# A nanobody interface on a recombinase-like domain

The binder covers a largely helical surface with exposed aromatic and aliphatic side chains, bordered by loops carrying tryptophan, histidine and charged residues. The target is a recombinase-like domain-containing protein from Alphaproteobacteria, possibly just one domain of it.

Target sequence: MTHPLAGIDYPRQCRDWEETPYTKALGDALESLFDRSVHDLDGIVAGLNEAGVTPPDGGRWTAETFQAEMARLGA

Starting nanobody (VHH): QVQLQESGGGLVQAGGSLRLSCAASGSDISHYILGWYRQAPGKQRELVAHSPNSHMTIYADSVKGRFTISRDNAKNTVYLQMNSLKPEDTAVYYCNAIDLLRTGGNSDYWGQGTQVTVSS

Numbering is sequential along each chain and follows no antibody scheme. All structures, and all verdicts on whether binding rises, falls or holds, are computed rather than measured. Each variant makes replacements in the incumbent, the best binder so far, and is compared with it.

## CDR1 and the CDR2 tip

The first variant is I33M+H55L+N96K. In CDR1, I33 rests on target F34 and F66. In CDR2, H55 touches target W17 and G74 and hydrogen-bonds to the backbone of G74 and A75, while N96 in CDR3 grazes target H39. The combination is expected to hurt badly. The binder shifts, L55 meets target D16, W17 and G74, and K96 stays peripheral. M33 loses target F34, a possible cause, though no replacement is isolated.

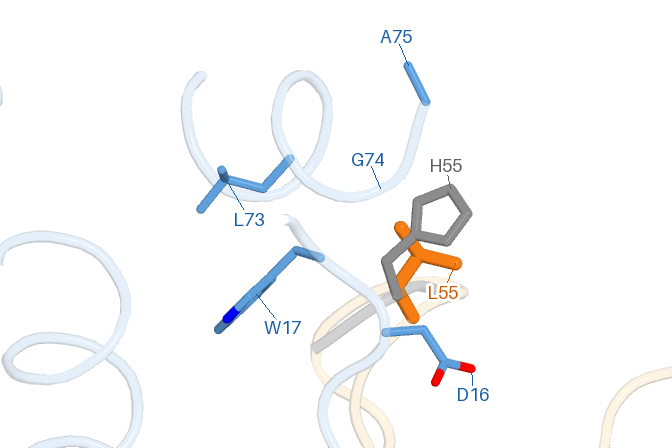
H55L near target D16, W17 and G74, with the old side chain gray, the new one orange and target residues blue. Only one of the repeated predictions is pictured each time, with dashes for its possible hydrogen bonds; the text counts only contacts that most of the models share.

H55F+S107T changes the same histidine and a CDR3 serine that skims target H39, D40 and L41. This is also expected to hurt greatly. T107 bonds to the backbone of target H39, and F55 lies against target W17 and L73. Phenylalanine gives up the histidine's hydrogen bonds and its contact with target G74, perhaps without enough in return.

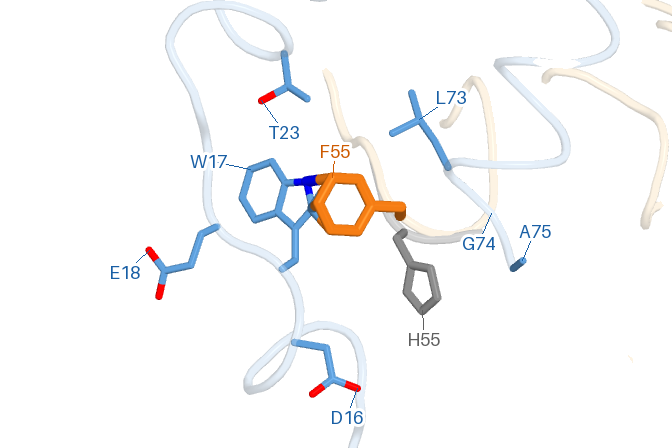
H55F near target W17, L73 and G74.

S54D+H55L pairs the leucine with a change at its neighbor, which touches target G74. It is expected to help and becomes the incumbent. D54 keeps that contact, L55 packs against target R12, W17 and G74, and binder S51, T57 and R71 engage target Q13. This wider engagement may explain the gain. Leucine's earlier showing presumably depended on the replacements around it.

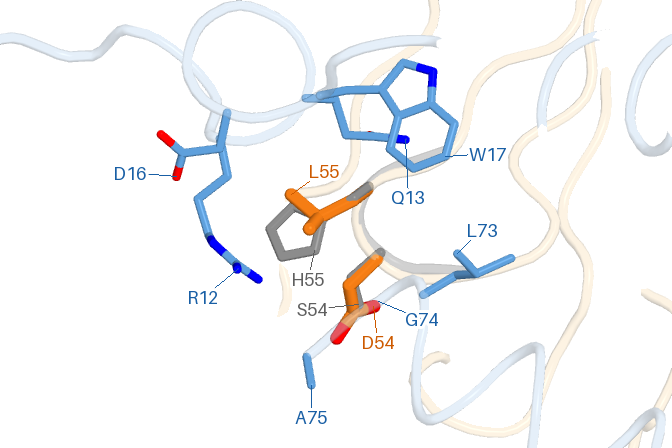
S54D+H55L near target R12, Q13, W17 and G74.

## The helical face and the CDR3 edge

In D54E+L100R, D54 starts against target G74, while L100 in CDR3 covers target F66 and M70 and bonds through its backbone to target Q67. The pair is expected to hurt severely, and no reliable complex emerges. Charged arginine is plausibly a poor fit for that nonpolar patch, although the longer acid may contribute.

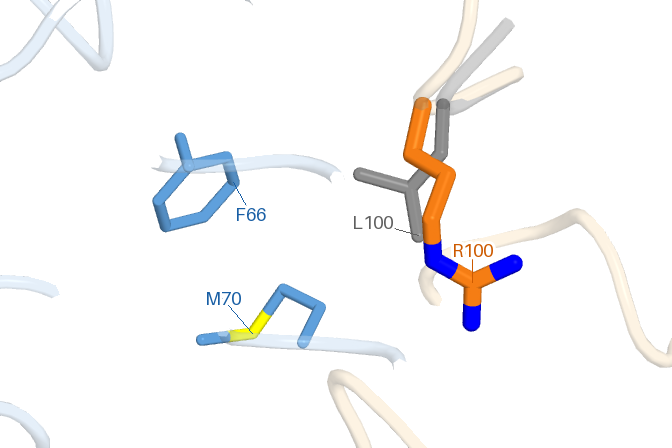
L100R, laid onto the earlier design's pose, near target F66 and M70.

Y59L alters a CDR2 residue that only brushes target E31. The replacement is expected to help, and the incumbent takes it on. L59 remains marginal, binder H50 gains packing against target E31, and binder D72 approaches the like-charged target D9. The benefit may be indirect, since the leucine's own contacts do not explain it.

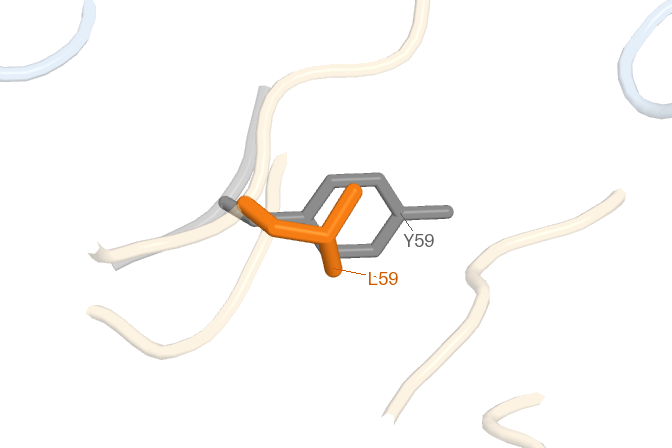
Y59L, with no target residue close enough to be drawn.

Next comes H50R+I58E+S107N. In CDR2, H50 packs against target L30, E31 and F34 and bonds to the backbone of G27 and E31. I58 touches target G27 and E31, and S107 now bonds to the backbone of target H39. Together they are expected to hurt heavily, leaving the placement uncertain. Arginine may crowd the helix, and glutamate may repel target E31.

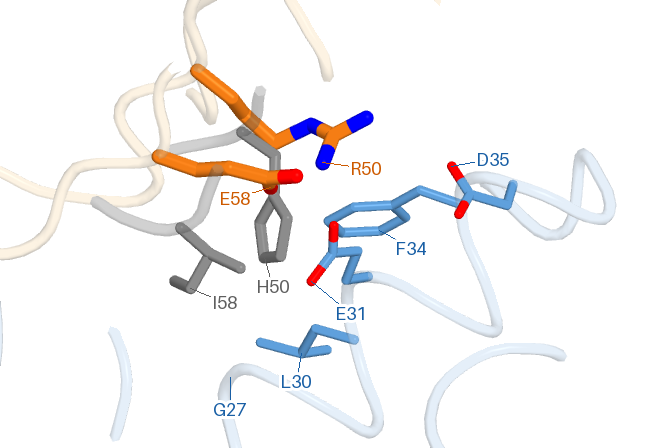
H50R+I58E near target G27, L30, E31 and F34.

T103S removes a methyl group from a CDR3 residue at the fringe of target L41, A63 and Q67. It is expected to hurt, even though S103 gains a hydrogen bond to target D42. The contacts offer no clear reason.

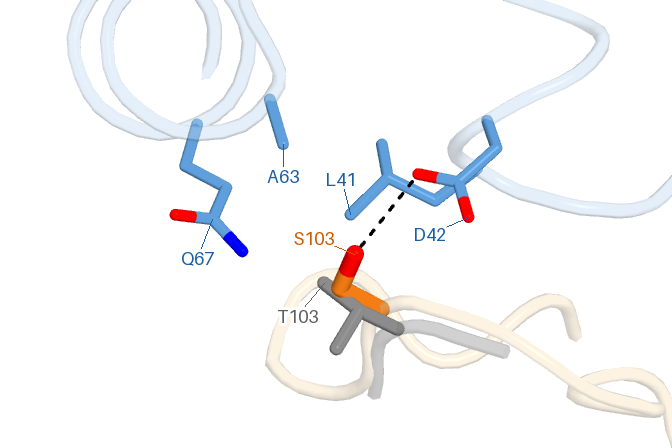
T103S near target L41, D42, A63 and Q67.

L55T+L59Y shortens the leucine lying against target R12, W17, L73 and G74, and restores the tyrosine near target E31. The variant is expected to hurt a great deal. T55 touches target R15 and G74 and bonds to the backbone of L73, but leaves W17. Losing that ring probably adds to the cost of undoing Y59L.

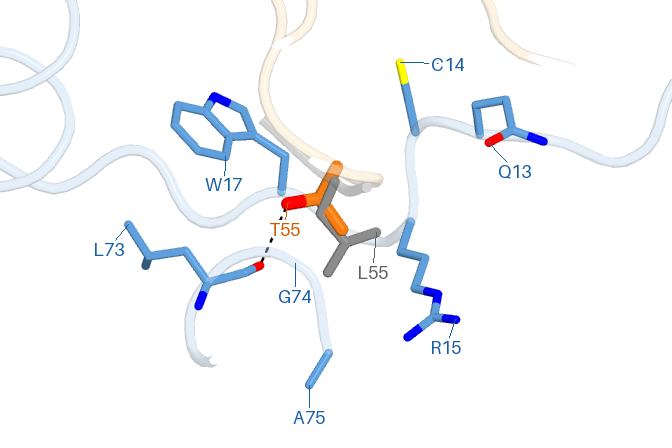
L55T near target R15, W17, L73 and G74.

D108G removes a CDR3 side chain that packs against target H39 and hydrogen-bonds to it. This is expected to hurt. Glycine scarcely reaches the histidine, and binder H50 and P52 lose contact with target L30. New contacts, including binder I98 with target D40, apparently fail to compensate.

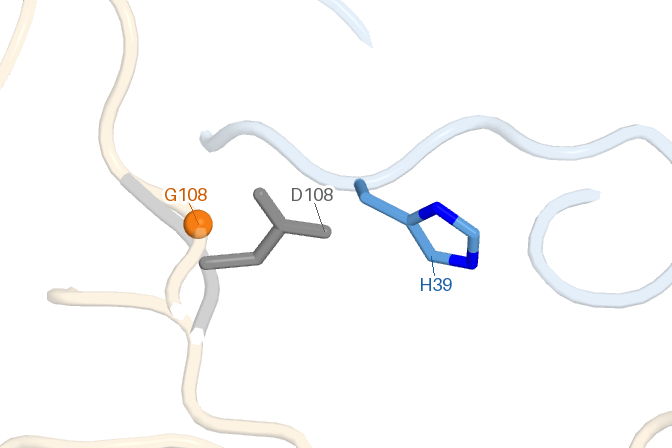
D108G beside target H39.

## CDR2 along target W17

H50K+D54T+L55Q replaces the histidine on the target's L30 to F34 stretch, the aspartate on target G74 and the leucine spanning target W17 and G74. The set is expected to hurt. K50 retains only target F34 and Q55 only target W17, while T54 bonds to the backbone of target G74. Thinner packing is the likely cost.

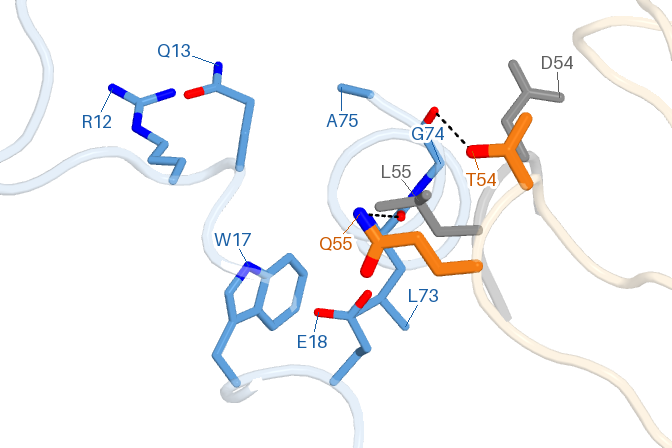
D54T+L55Q near target R12, W17, L73 and G74.

M56V changes a residue that packs against target W17, T23 and L73 and makes a backbone hydrogen bond to target Q13. Alone, it is expected to hurt sharply, and the binder finds no dependable position. Short, branched valine probably cannot reach across the space that flexible methionine fills.

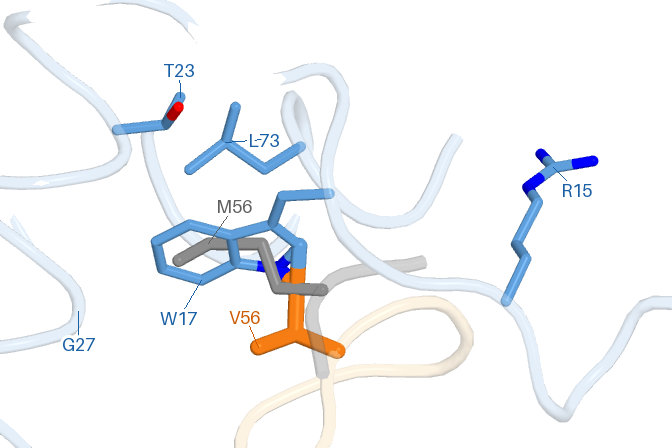
M56V near target W17, T23 and L73.

H50P+M56L revisits that methionine and the histidine bonded to the target helix. The expected harm is large. L56 keeps only target W17, again suggesting that reach matters. P50 keeps only target F34, and proline cannot donate hydrogen bonds, so either replacement could be responsible.

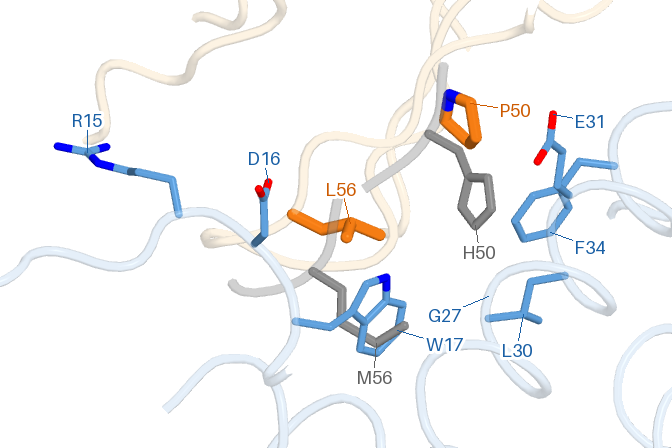
H50P+M56L near target W17, L30, E31 and F34.

T57E replaces a threonine resting on target Q13. Expect this one to hurt considerably. E57 makes no lasting contact, and binder H50 loses packing against target L30 and E31. A long, charged side chain seems to fit this spot poorly and may unsettle the loop.

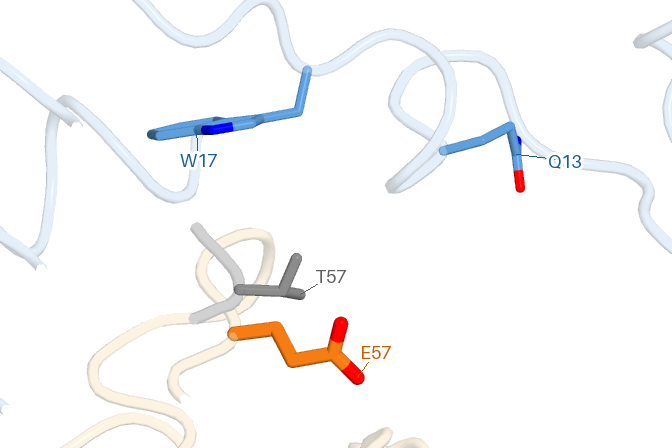
T57E near target Q13 and W17.

I58Y+T103S+D108G changes the isoleucine on target G27 and E31, the threonine near target L41 and the aspartate bonded to target H39. The combination is expected to help, and the incumbent adopts all three. Y58 packs against target W17 and G27 and hydrogen-bonds to the backbone of T23. S103 and G108 hardly touch the target, while binder I98 gains target D40 and I44. Since T103S and D108G were each unfavorable alone, tyrosine's ring and hydroxyl are the likeliest source of the gain, though I58Y is never tested separately.

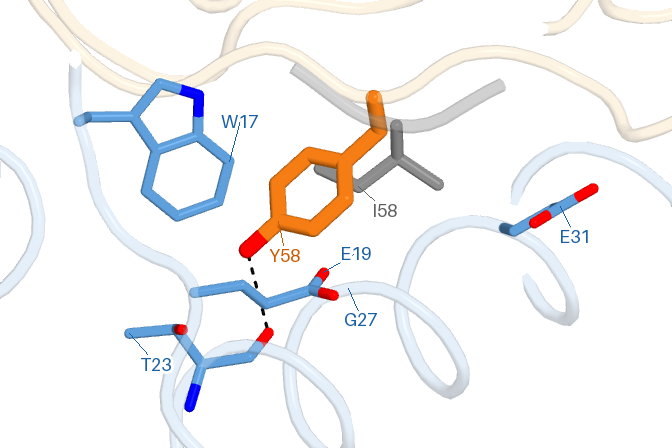
I58Y near target W17, T23, G27 and E31.

## Around target M70 and H39

In H50F+N53I+I98M, H50 starts against target L30 and F34. N53 in CDR2 touches target M70 and G74 and bonds to the M70 backbone, and I98 in CDR3 contacts target F34, H39, D40 and I44. The trio is expected to hurt badly and yields no credible complex. Isoleucine cannot reproduce asparagine's side-chain hydrogen bonding, but the altered shapes at 50 and 98 could matter as much.

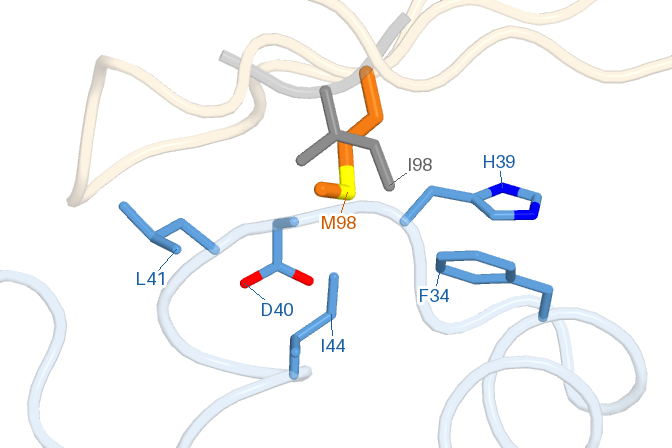
I98M near target F34, H39, D40 and I44.

I98A+D99L trims that same isoleucine and replaces an aspartate just grazing target L41. This is expected to hurt severely, with the binding geometry unresolved. Alanine probably leaves a gap beside target F34 and I44, while losing the aspartate might disturb CDR3.

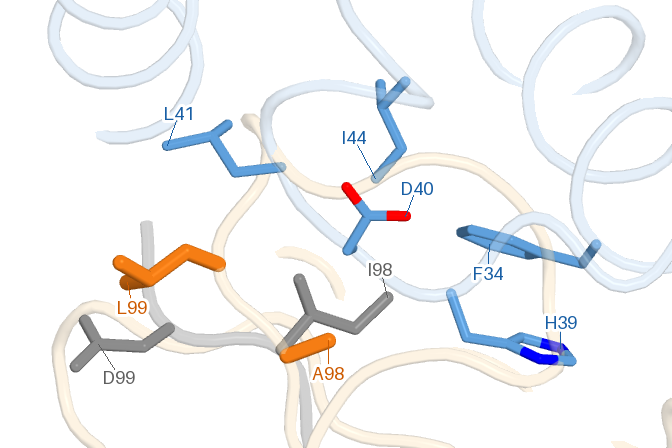
I98A+D99L, laid onto the earlier design's pose, near target F34, H39, L41 and I44.

N53L+S107R replaces residues that hydrogen-bond to the target backbone, at M70 and now L41 respectively. It too is expected to hurt greatly, and no trustworthy arrangement appears. Leucine removes a polar group and arginine adds considerable bulk, either of which could spoil a close approach to the backbone.

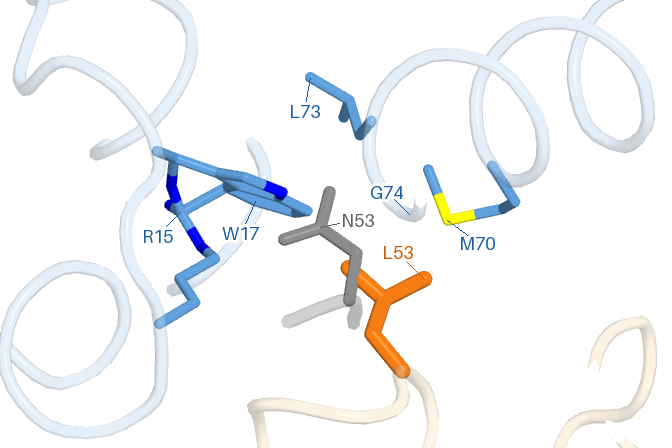
N53L near target M70, L73 and G74.

## What this surface asks of a binder

The best design carries S54D+H55L+I58Y+Y59L+T103S+D108G. It is predicted to bind far better than the starting nanobody, with a confidently modelled interface.

Final sequence: QVQLQESGGGLVQAGGSLRLSCAASGSDISHYILGWYRQAPGKQRELVAHSPNDLMTYLADSVKGRFTISRDNAKNTVYLQMNSLKPEDTAVYYCNAIDLLRSGGNSGYWGQGTQVTVSS

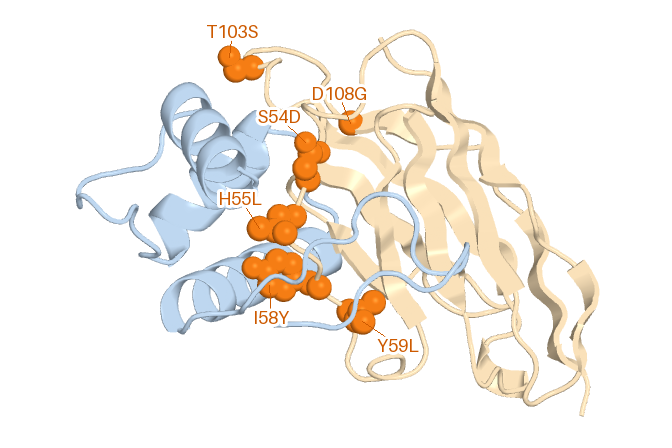
The whole final complex, with the target pale blue, the binder pale orange and side chains that differ from the start as orange spheres.

The predictions favor a CDR2 that surrounds target W17, with leucine at binder position 55, a long, flexible methionine at 56 and tyrosine at 58, which also reaches the target backbone. They favor keeping threonine at 57, aspartate at 54 alongside L55, and leucine over tyrosine at 59.

Across the helices, the preferred design keeps binder I33, I98 and L100 as nonpolar cover for target F34, I44, F66 and M70. Binder H50 sits on target L30 and F34, and framework Y37 and W110 meet target H39. Binder N53 and S107 supply compact polar groups for the target backbone. Support for these positions is less direct, because they change only in combinations or not at all.

The predictions argue against shortening binder M56, putting glutamate at 57, and probably adding charge against the nonpolar patches. They also give no reason to adopt T103S or D108G alone, or to trade established packing for a new hydrogen bond.